# Side-chain swaps in a minibinder against a Mycolicibacterium MIP18 family-like domain-containing protein

Target sequence: MFSPVTLTVAGIRDEVLTALHTVTDPEVDRPITELGYVRSILVDDEGVAVHLRLPRADRSPNFAYLVVSDALDAVRDAEIGEVRMLLDDHHQVHVHDHLDRAFAVKAHTAAMQRCVTELVRRDGVPESELCHLTLRDLPPGPGKVALLRRRMSIGLSTCPNSRVMVAEDGRPLTAGHANPIP

Starting binder: RHDILIEEPDDDEVIIFLPDNSVVVLDKGSIDDVEIPVTLGGEPYTLEVSLDDDDDDDKVEARLEKVQ

This is the structural model for those sequences.
């Protein structure tokens, strides 16, 4: 025996979680769904509301804004209906007019480093070839999605033939200008 | 006064059905005095969810409180 409402909710929940799985914490490089940030999903006749619990105290407001903005975009892209984002204090998060540019650039650099590190680790790509990689060369997954989102947030191209390793202004980096690696 | 229904389809998940057929899905492990804003019949409510550890087993409790 099944309930039509229960089956519909399970389908919507799964679509929401799948979309949220593409959202990563920019400091840990793990999907927020795996990090336990998703507290609840409300499904109503308007659409969905996603309630997030983010690490606090020692995280900047820019971190919260970035993760919430990415989550909102991801679920909206799934075309489930209206999407609302809520944080632990039960207030809806209002999208700000802008993200702090210094933070956005830092987040982009981190996303770029993670993509490159993954290619070295998984595929053994030589360091001399890293500066020639294009976005098309990145395997599909949360790391690529994160980089594309960060690149859009600082106004850089997401064309598939664009270089992975670029300066803040979009210039391709050369071996002598590679990003600092902590 | 409002009737809500709580289902626990597995050890980690709670599903709460509200009177207007809206549904809240929660991870049971994250319930620590959760308050979720909802709208029922055009009126604002707060869905309060907690675990009652005074009973025999951990029991999920939920209630609707109208926002003043």
């Amino acid at each position: 025996m099944f309930s039509p409402v229960t089956l519909t909710v399970a389908g919507i929940r799964d679509e929401v979680l799948t979309a949220l799985h593409t959202v990563t914490d920019p400091e840990v490089d793990r999907p927020i769904t795996e990090l336990g940030y998703v507290r609840s999903i409300l499904v109503d006749d308007e659409g969905v509301a996603v309630h997030l619990r983010l690490p606090r105290a020692d995280r900047s407001p820019n971190f919260a804004y970035l993760v919430v903005s990415d989550a909102l975009d991801a679920v909206r892209d799934a075309e489930i209906g209206e999407v609302r984002m809520l944080l632990d204090d039960h207030h809806q998060v209002h999208v700000h007019d802008h993200l702090d540019r210094a933070f956005a650039v830092k987040a982009h650099t981190a996303a770029m480093q993670r993509c490159v590190t993954e290619l070295v680790r998984r595929d053994g790509v030589p360091e001399s070839e890293l500066c020639h990689l294009t976005l098309r060369d990145l395997p599909p997954g949360p790391g690529k999605v994160a980089l594309l989102r960060r690149r859009m947030s600082i106004g850089l191209s997401t064309c598939p033939n664009s270089r992975v390793m670029v300066a803040e202004d979009g210039r391709p980096l050369t071996a002598g200008h590679a990003n600092p690696i902590p | 006064r409002h009737d809500i229904l709580i289902e626990e389809p597995d050890d980690d998940e709670v599903i709460i059905f509200l009177p207007d057929n809206s549904v809240v899905v929660l991870d049971k492990g994250s319930i620590d005095d959760v308050e979720i804003p909802v709208t029922l019949g055009g009126e604002p409510y707060t869905l309060e969810v907690s675990l009652d550890d005074d009973d025999d087993d951990d029991k999920v409790e939920a209630r609707l409180e109208k926002v003043q």

Every structure and outcome here was computed, and no binding was measured.

## Valine 23 to arginine

Changing binder valine 23 to arginine was predicted to be damaging. In the binder's third strand, Val23 had packed against target Val9 and shared a backbone hydrogen bond with target Val43. The candidate had no reliable pose, perhaps because a long, charged side chain suited this hydrophobic spot poorly. The starting design remained the baseline.

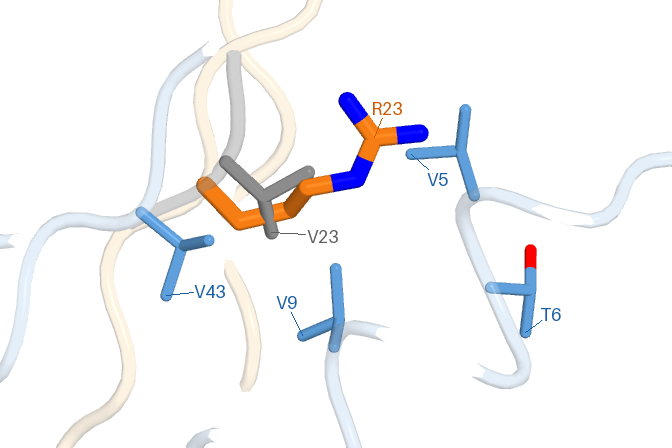
Binder valine 23 (gray) to arginine (orange), with target Val5, Thr6, Val9 and Val43 in blue. Dashes in these pictures mark polar contacts in a single prediction; the description keeps to bonds found in a majority of the models.

## Valine 34 to lysine

The candidate with valine 34 changed to lysine ranked lower. Val34, in the fourth strand, had only grazed target Arg39. No dependable complex emerged, and repulsion between two positive side chains was a plausible cause.

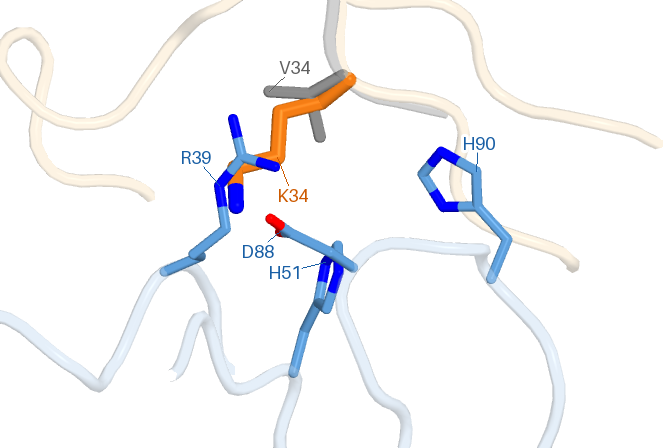
Valine 34 to lysine, overlaid on the earlier pose, with target Arg39, His51, Asp88 and His90.

## Isoleucine 36 to tyrosine

Swapping isoleucine 36 to tyrosine was predicted to be damaging. Also in the fourth strand, Ile36 had lightly touched target Ser40 and His51. The larger ring may have been hard to accommodate, but the candidate's placement was too uncertain to tell.

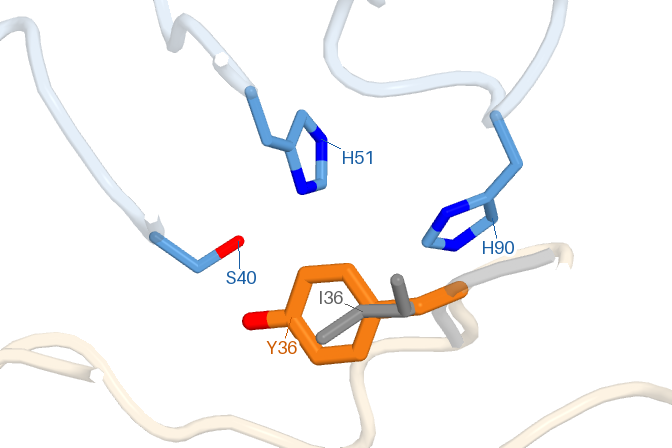
Isoleucine 36 to tyrosine, overlaid on the earlier pose, with target Ser40, His51 and His90.

## Glutamate 35 to aspartate and isoleucine 36 to serine

Together, glutamate 35 to aspartate and isoleucine 36 to serine ranked lower. Glu35 had brushed target His51 and His90, and Ile36 had brushed Ser40 and His51. Such faint contacts hardly explained why no trustworthy pose was found. Both replacements favor strands less, so the binder's own sheet may have suffered.

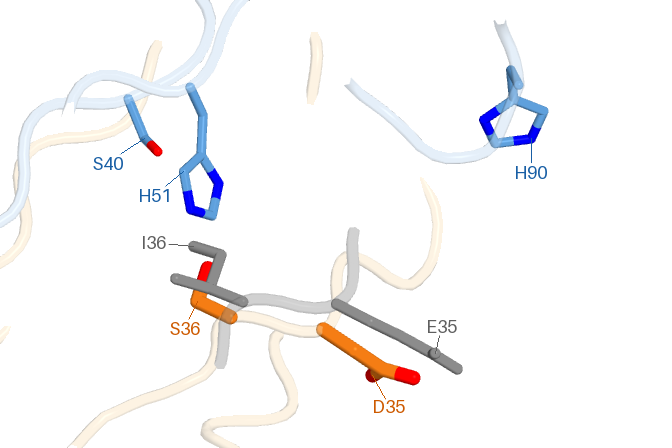
Glutamate 35 to aspartate and isoleucine 36 to serine, with target Ser40, His51 and His90.

## Valine 23 to leucine and valine 24 to leucine

A candidate combining valine 23 to leucine with valine 24 to leucine fell below the baseline. The valines had rested against target Val9 and Leu42, respectively. Leucine is still hydrophobic, but it is larger and lacks the beta branching that suits strands. Either swap might have caused the failure to dock convincingly.

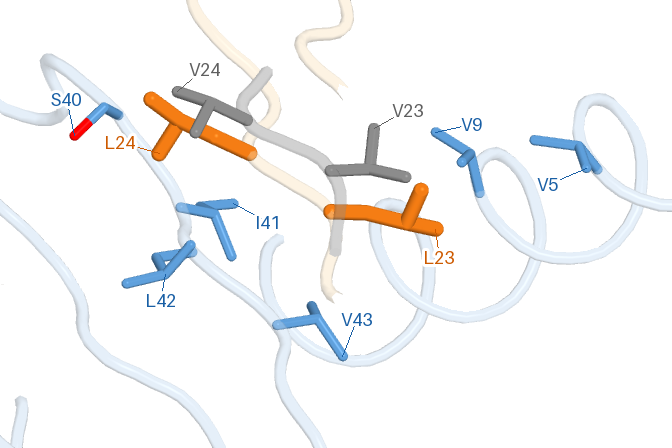
Valines 23 and 24 to leucine, with target residues including Val9, Leu42 and Val43.

## Serine 22 to leucine and valine 25 to glutamate

Serine 22 to leucine, paired with valine 25 to glutamate, was predicted to be damaging. In the third strand, Ser22 had packed against target Asp44, while Val25 had lain against Arg13 and bonded to Ile41 through the backbone. No firm pose remained. Burying glutamate's charge could have been costly even near an arginine, though the leucine might equally have been responsible.

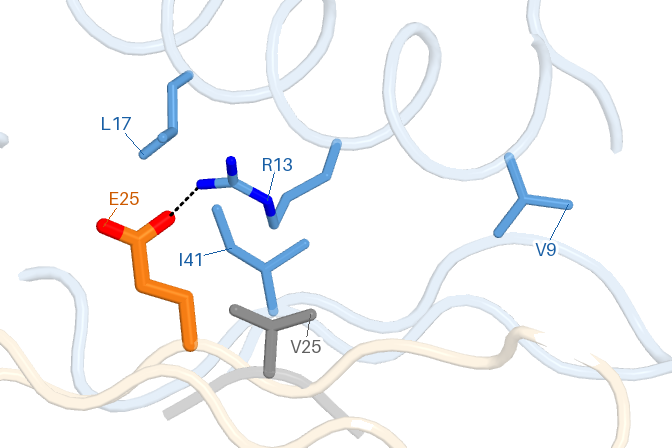
Valine 25 to glutamate, with target Val9, Arg13, Leu17 and Ile41.

## Glutamate 13 to aspartate and valine 23 to threonine

The baseline ranked higher than a candidate carrying glutamate 13 to aspartate and valine 23 to threonine. Binder Glu13, in the second strand, had formed a salt bridge with target Arg13. Aspartate shortened that acid's reach, and threonine added polarity where Val23 had met target Val9. The resulting model was unreliable and could not separate these effects.

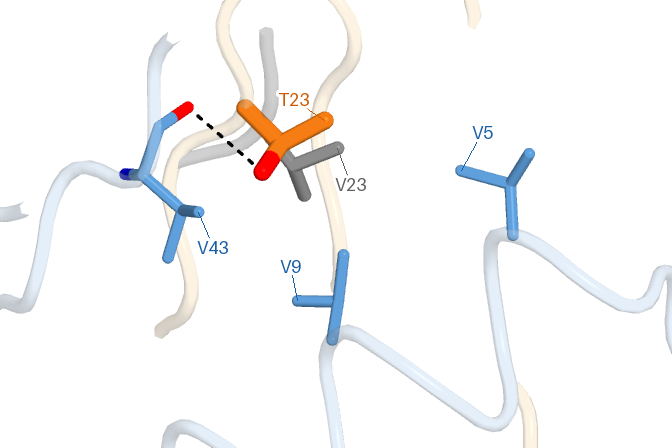
Valine 23 to threonine, with target Val5, Val9 and Val43.

## Aspartate 27 to proline

Changing aspartate 27 to proline was predicted to be advantageous, and this candidate became the baseline. Asp27, in the third strand, had grazed target Arg39, and proline grazed both Val38 and Arg39. Binder Ser30 gained a hydrogen bond to the Arg39 backbone, while binder Phe17 lost its packing against target Val5. Proline's rigid ring may have helped position the loop carrying Ser30.

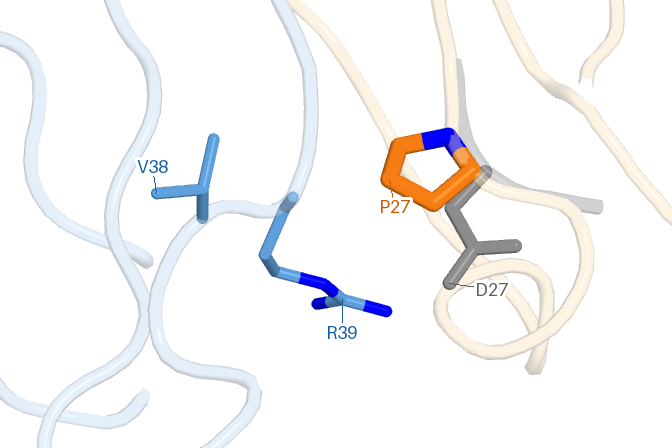
Aspartate 27 to proline, with target Val38 and Arg39.

## Leucine 18 to valine and serine 30 to aspartate

With leucine 18 changed to valine and serine 30 to aspartate, the candidate ranked lower. Leu18, in the second strand, had only skimmed target Leu42, whereas Ser30 had packed against and hydrogen-bonded to target Arg39. Aspartate's side chain cannot donate a hydrogen bond as serine's does, which might explain the uncertain docking, although the valine could have contributed.

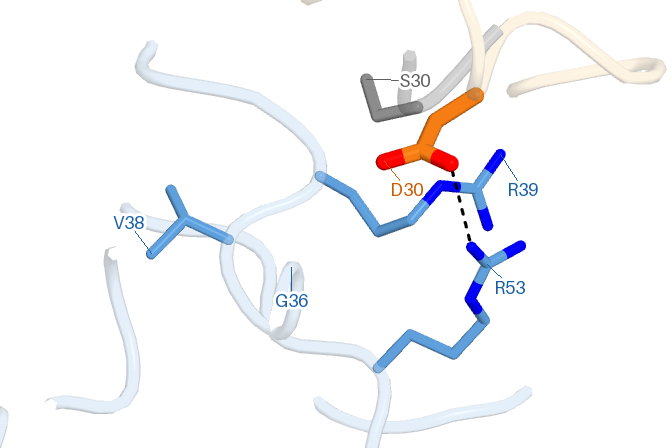
Serine 30 to aspartate, with target Gly36, Val38, Arg39 and Arg53.

## Glutamate 13 to isoleucine and glutamate 35 to aspartate

Glutamate 13 to isoleucine, together with glutamate 35 to aspartate, was predicted to be severely damaging. Isoleucine could not reproduce the salt bridge to target Arg13, while Glu35 had made only a glancing contact with target His51. The lost charge pair seemed the likelier reason that no credible pose appeared, but neither swap was tested alone.

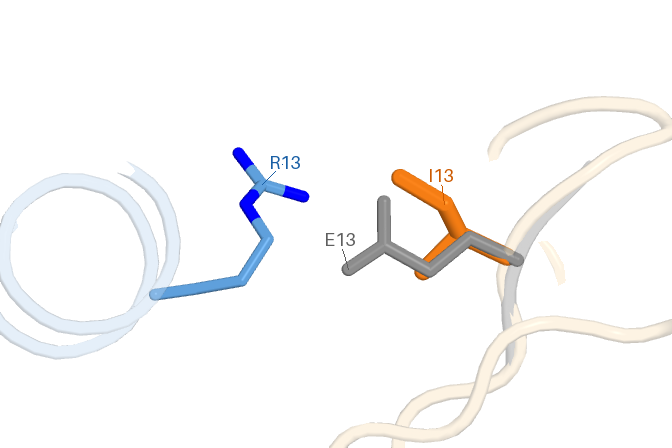
Glutamate 13 to isoleucine, overlaid on the earlier pose, with target Arg13.

## Serine 30 to lysine

Swapping serine 30 to lysine ranked far lower and left the binder's position unresolved. A small hydroxyl-bearing residue bonded to target Arg39 had given way to a long, positive one. Alongside the aspartate candidate, this suggested that serine's size and hydrogen bonding mattered, beyond any charge repulsion.

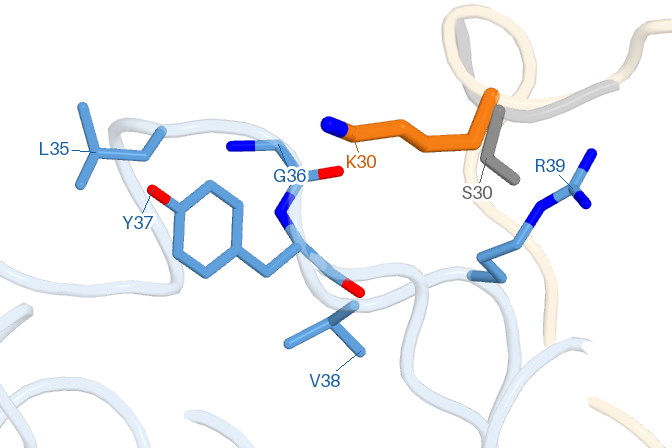
Serine 30 to lysine, overlaid on the earlier pose, with target residues including Tyr37, Val38 and Arg39.

## Valine 23 to threonine

On its own, valine 23 to threonine was predicted to be severely damaging. Threonine nearly matches valine's shape but replaces a methyl group with a hydroxyl. That this sufficed to lose a dependable pose suggested that the contact with target Val9 needed a nonpolar surface.

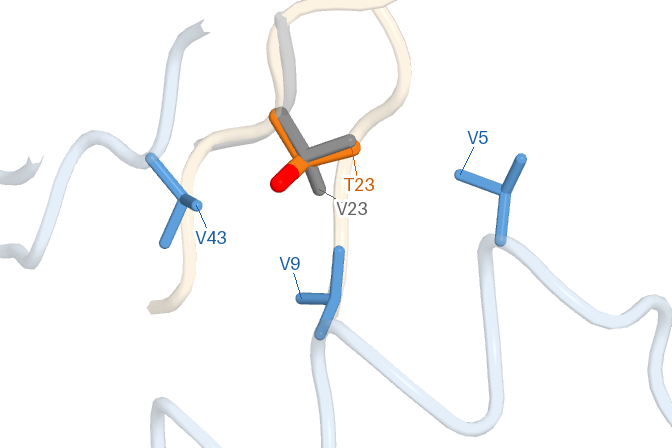
Valine 23 to threonine, with target Val5, Val9 and Val43.

## Valine 34 to glutamate

The candidate with valine 34 changed to glutamate ranked higher and became the baseline. Val34 had by now been packing against target Arg39, and glutamate formed a salt bridge there instead. Binder Asp32 lost its own bridge to Arg39, Ser30 lost its added hydrogen bond, and Glu13 lost its packing on target Arg13. Given the earlier lysine result, charge complementarity at position 34 probably outweighed these losses.

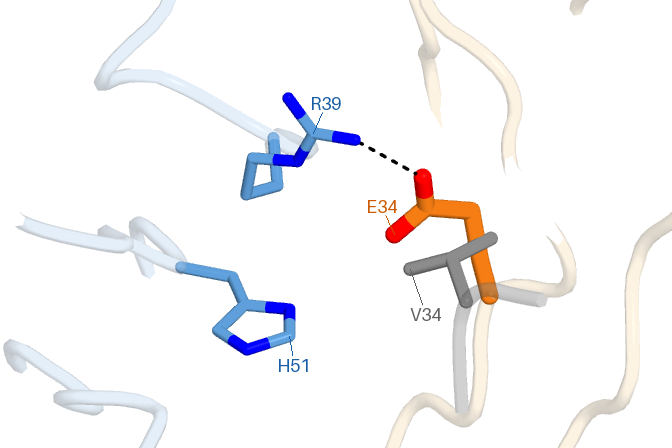
Valine 34 to glutamate, with target Arg39 and His51.

## Serine 22 to alanine and valine 25 to phenylalanine

Serine 22 to alanine, combined with valine 25 to phenylalanine, was predicted to be highly advantageous, and both swaps entered the baseline. Where Val25 had packed only against target Arg13, Phe25 reached Val9, Ala10, Arg13 and Val43 and kept the backbone bond to Ile41. Ala22 traded serine's packing on target Asp44 for light contacts with Leu42, Val43 and Asp44. Binder Ile15 also gained packing against target Phe2. The ring plausibly filled a hydrophobic space between the target's helix and strand, though its share of the gain was not isolated.

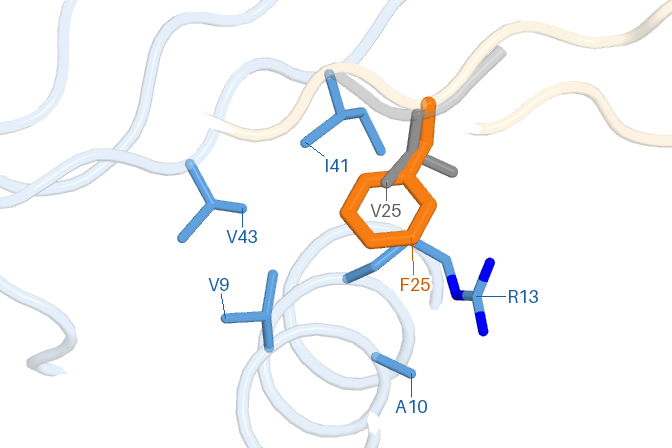
Valine 25 to phenylalanine, with target Val9, Ala10, Arg13, Ile41 and Val43.

## Valine 49 to alanine

Trimming valine 49 to alanine ranked lower. Neither residue made lasting contact with the target from this fifth-strand position, yet binder Ile15 lost its packing on target Phe2. The smaller side chain may have loosened the binder's own fold.

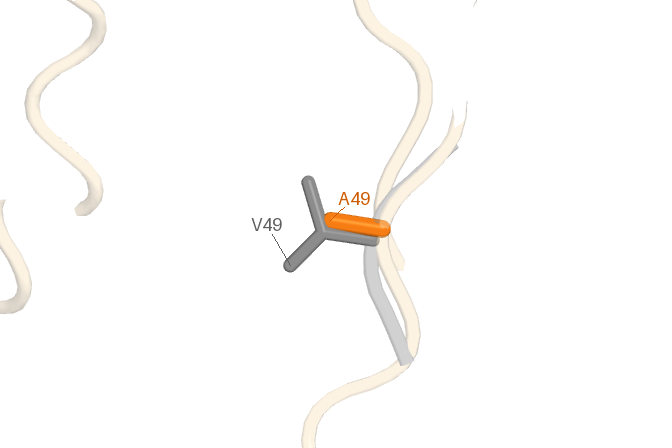
Valine 49 to alanine, with no target residue close enough to draw.

## Leucine 26 to phenylalanine and isoleucine 36 to valine

Leucine 26 to phenylalanine, with isoleucine 36 to valine, was predicted to be tolerated, ranking about level with the baseline, which was retained. In the third strand, Phe26 packed against target Ser40 as leucine had, while Val36 only grazed Ser40 where isoleucine had packed. Binder Pro9 and Ile15 lost their packing on target Phe2, and Phe25 lost its packing on Ala10. The contacts did not explain why the ranking held.

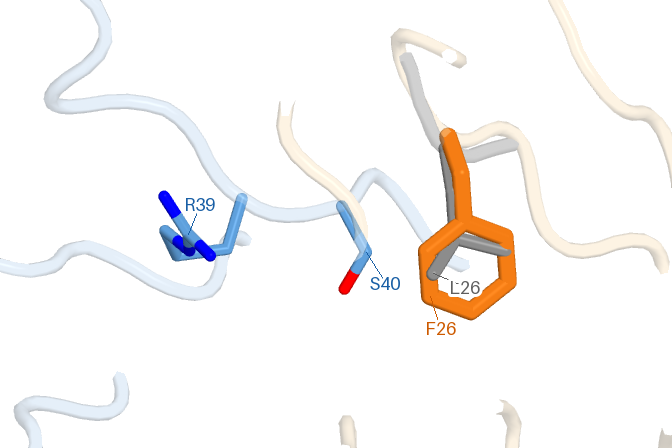
Leucine 26 to phenylalanine, with target Arg39 and Ser40.

## Leucine 26 to phenylalanine

Alone, leucine 26 to phenylalanine ranked lower and was not kept. The ring again packed on target Ser40, and binder Ile15 again lost its packing on target Phe2, so that loss could not account for the difference. Perhaps the smaller Val36 had made room for the ring in the previous candidate.

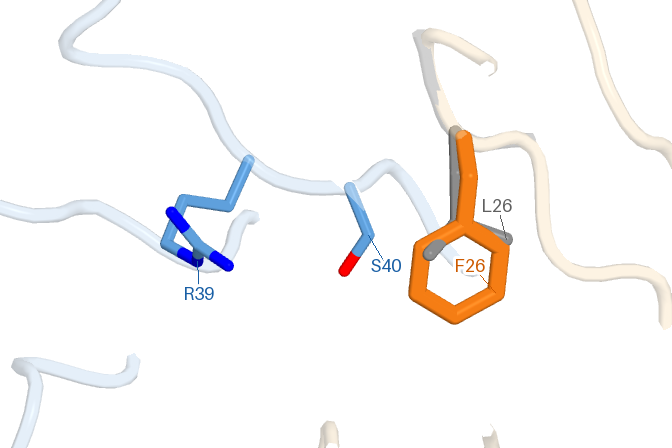
Leucine 26 to phenylalanine, with target Arg39 and Ser40.

## The final design

The best design carried serine 22 to alanine, valine 25 to phenylalanine, aspartate 27 to proline and valine 34 to glutamate. It ranked far higher than the start, and its interface was predicted with confidence.

Final binder: RHDILIEEPDDDEVIIFLPDNAVVFLPKGSIDDEEIPVTLGGEPYTLEVSLDDDDDDDKVEARLEKVQ

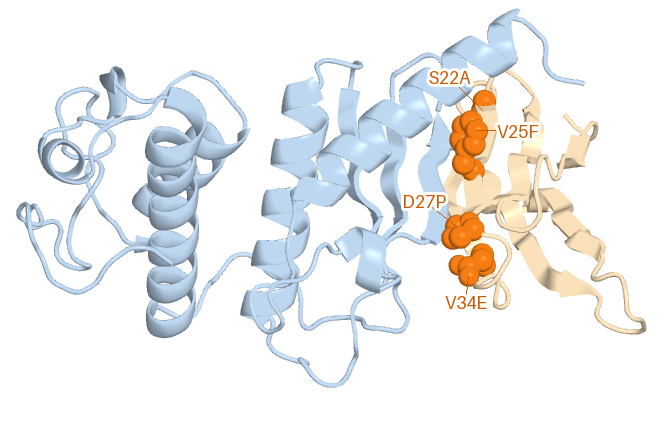
The final complex, with the target pale blue, the binder pale orange and the changed side chains as orange spheres.

## What the target wants from a binder

The predictions favored a binder strand paired with the target's strand, through backbone bonds from binder positions 23 and 25 to target Val43 and Ile41. Position 23 did best as valine, against target Val9. Phenylalanine at 25, introduced with alanine at 22, covered the adjoining helix surface. Binder Val24 packed on target Leu42, and Leu26 and Ile36 on Ser40. Further nonpolar contacts came from binder Pro9 and Ile15 on target Phe2, Phe17 on Thr6, and Pro37 on Leu86.

Around this core, the models favored acids facing arginines: binder Glu13 bridged to target Arg13, and Glu34 to both Arg39 and Arg53. Near Arg39, they also preferred proline at binder position 27 and serine at 30.

The predictions argued against polar or charged side chains at binder position 23, lysine at 30 or 34, extra bulk at 26 or 36 on its own, and shrinking Val49, even though it lay away from the interface.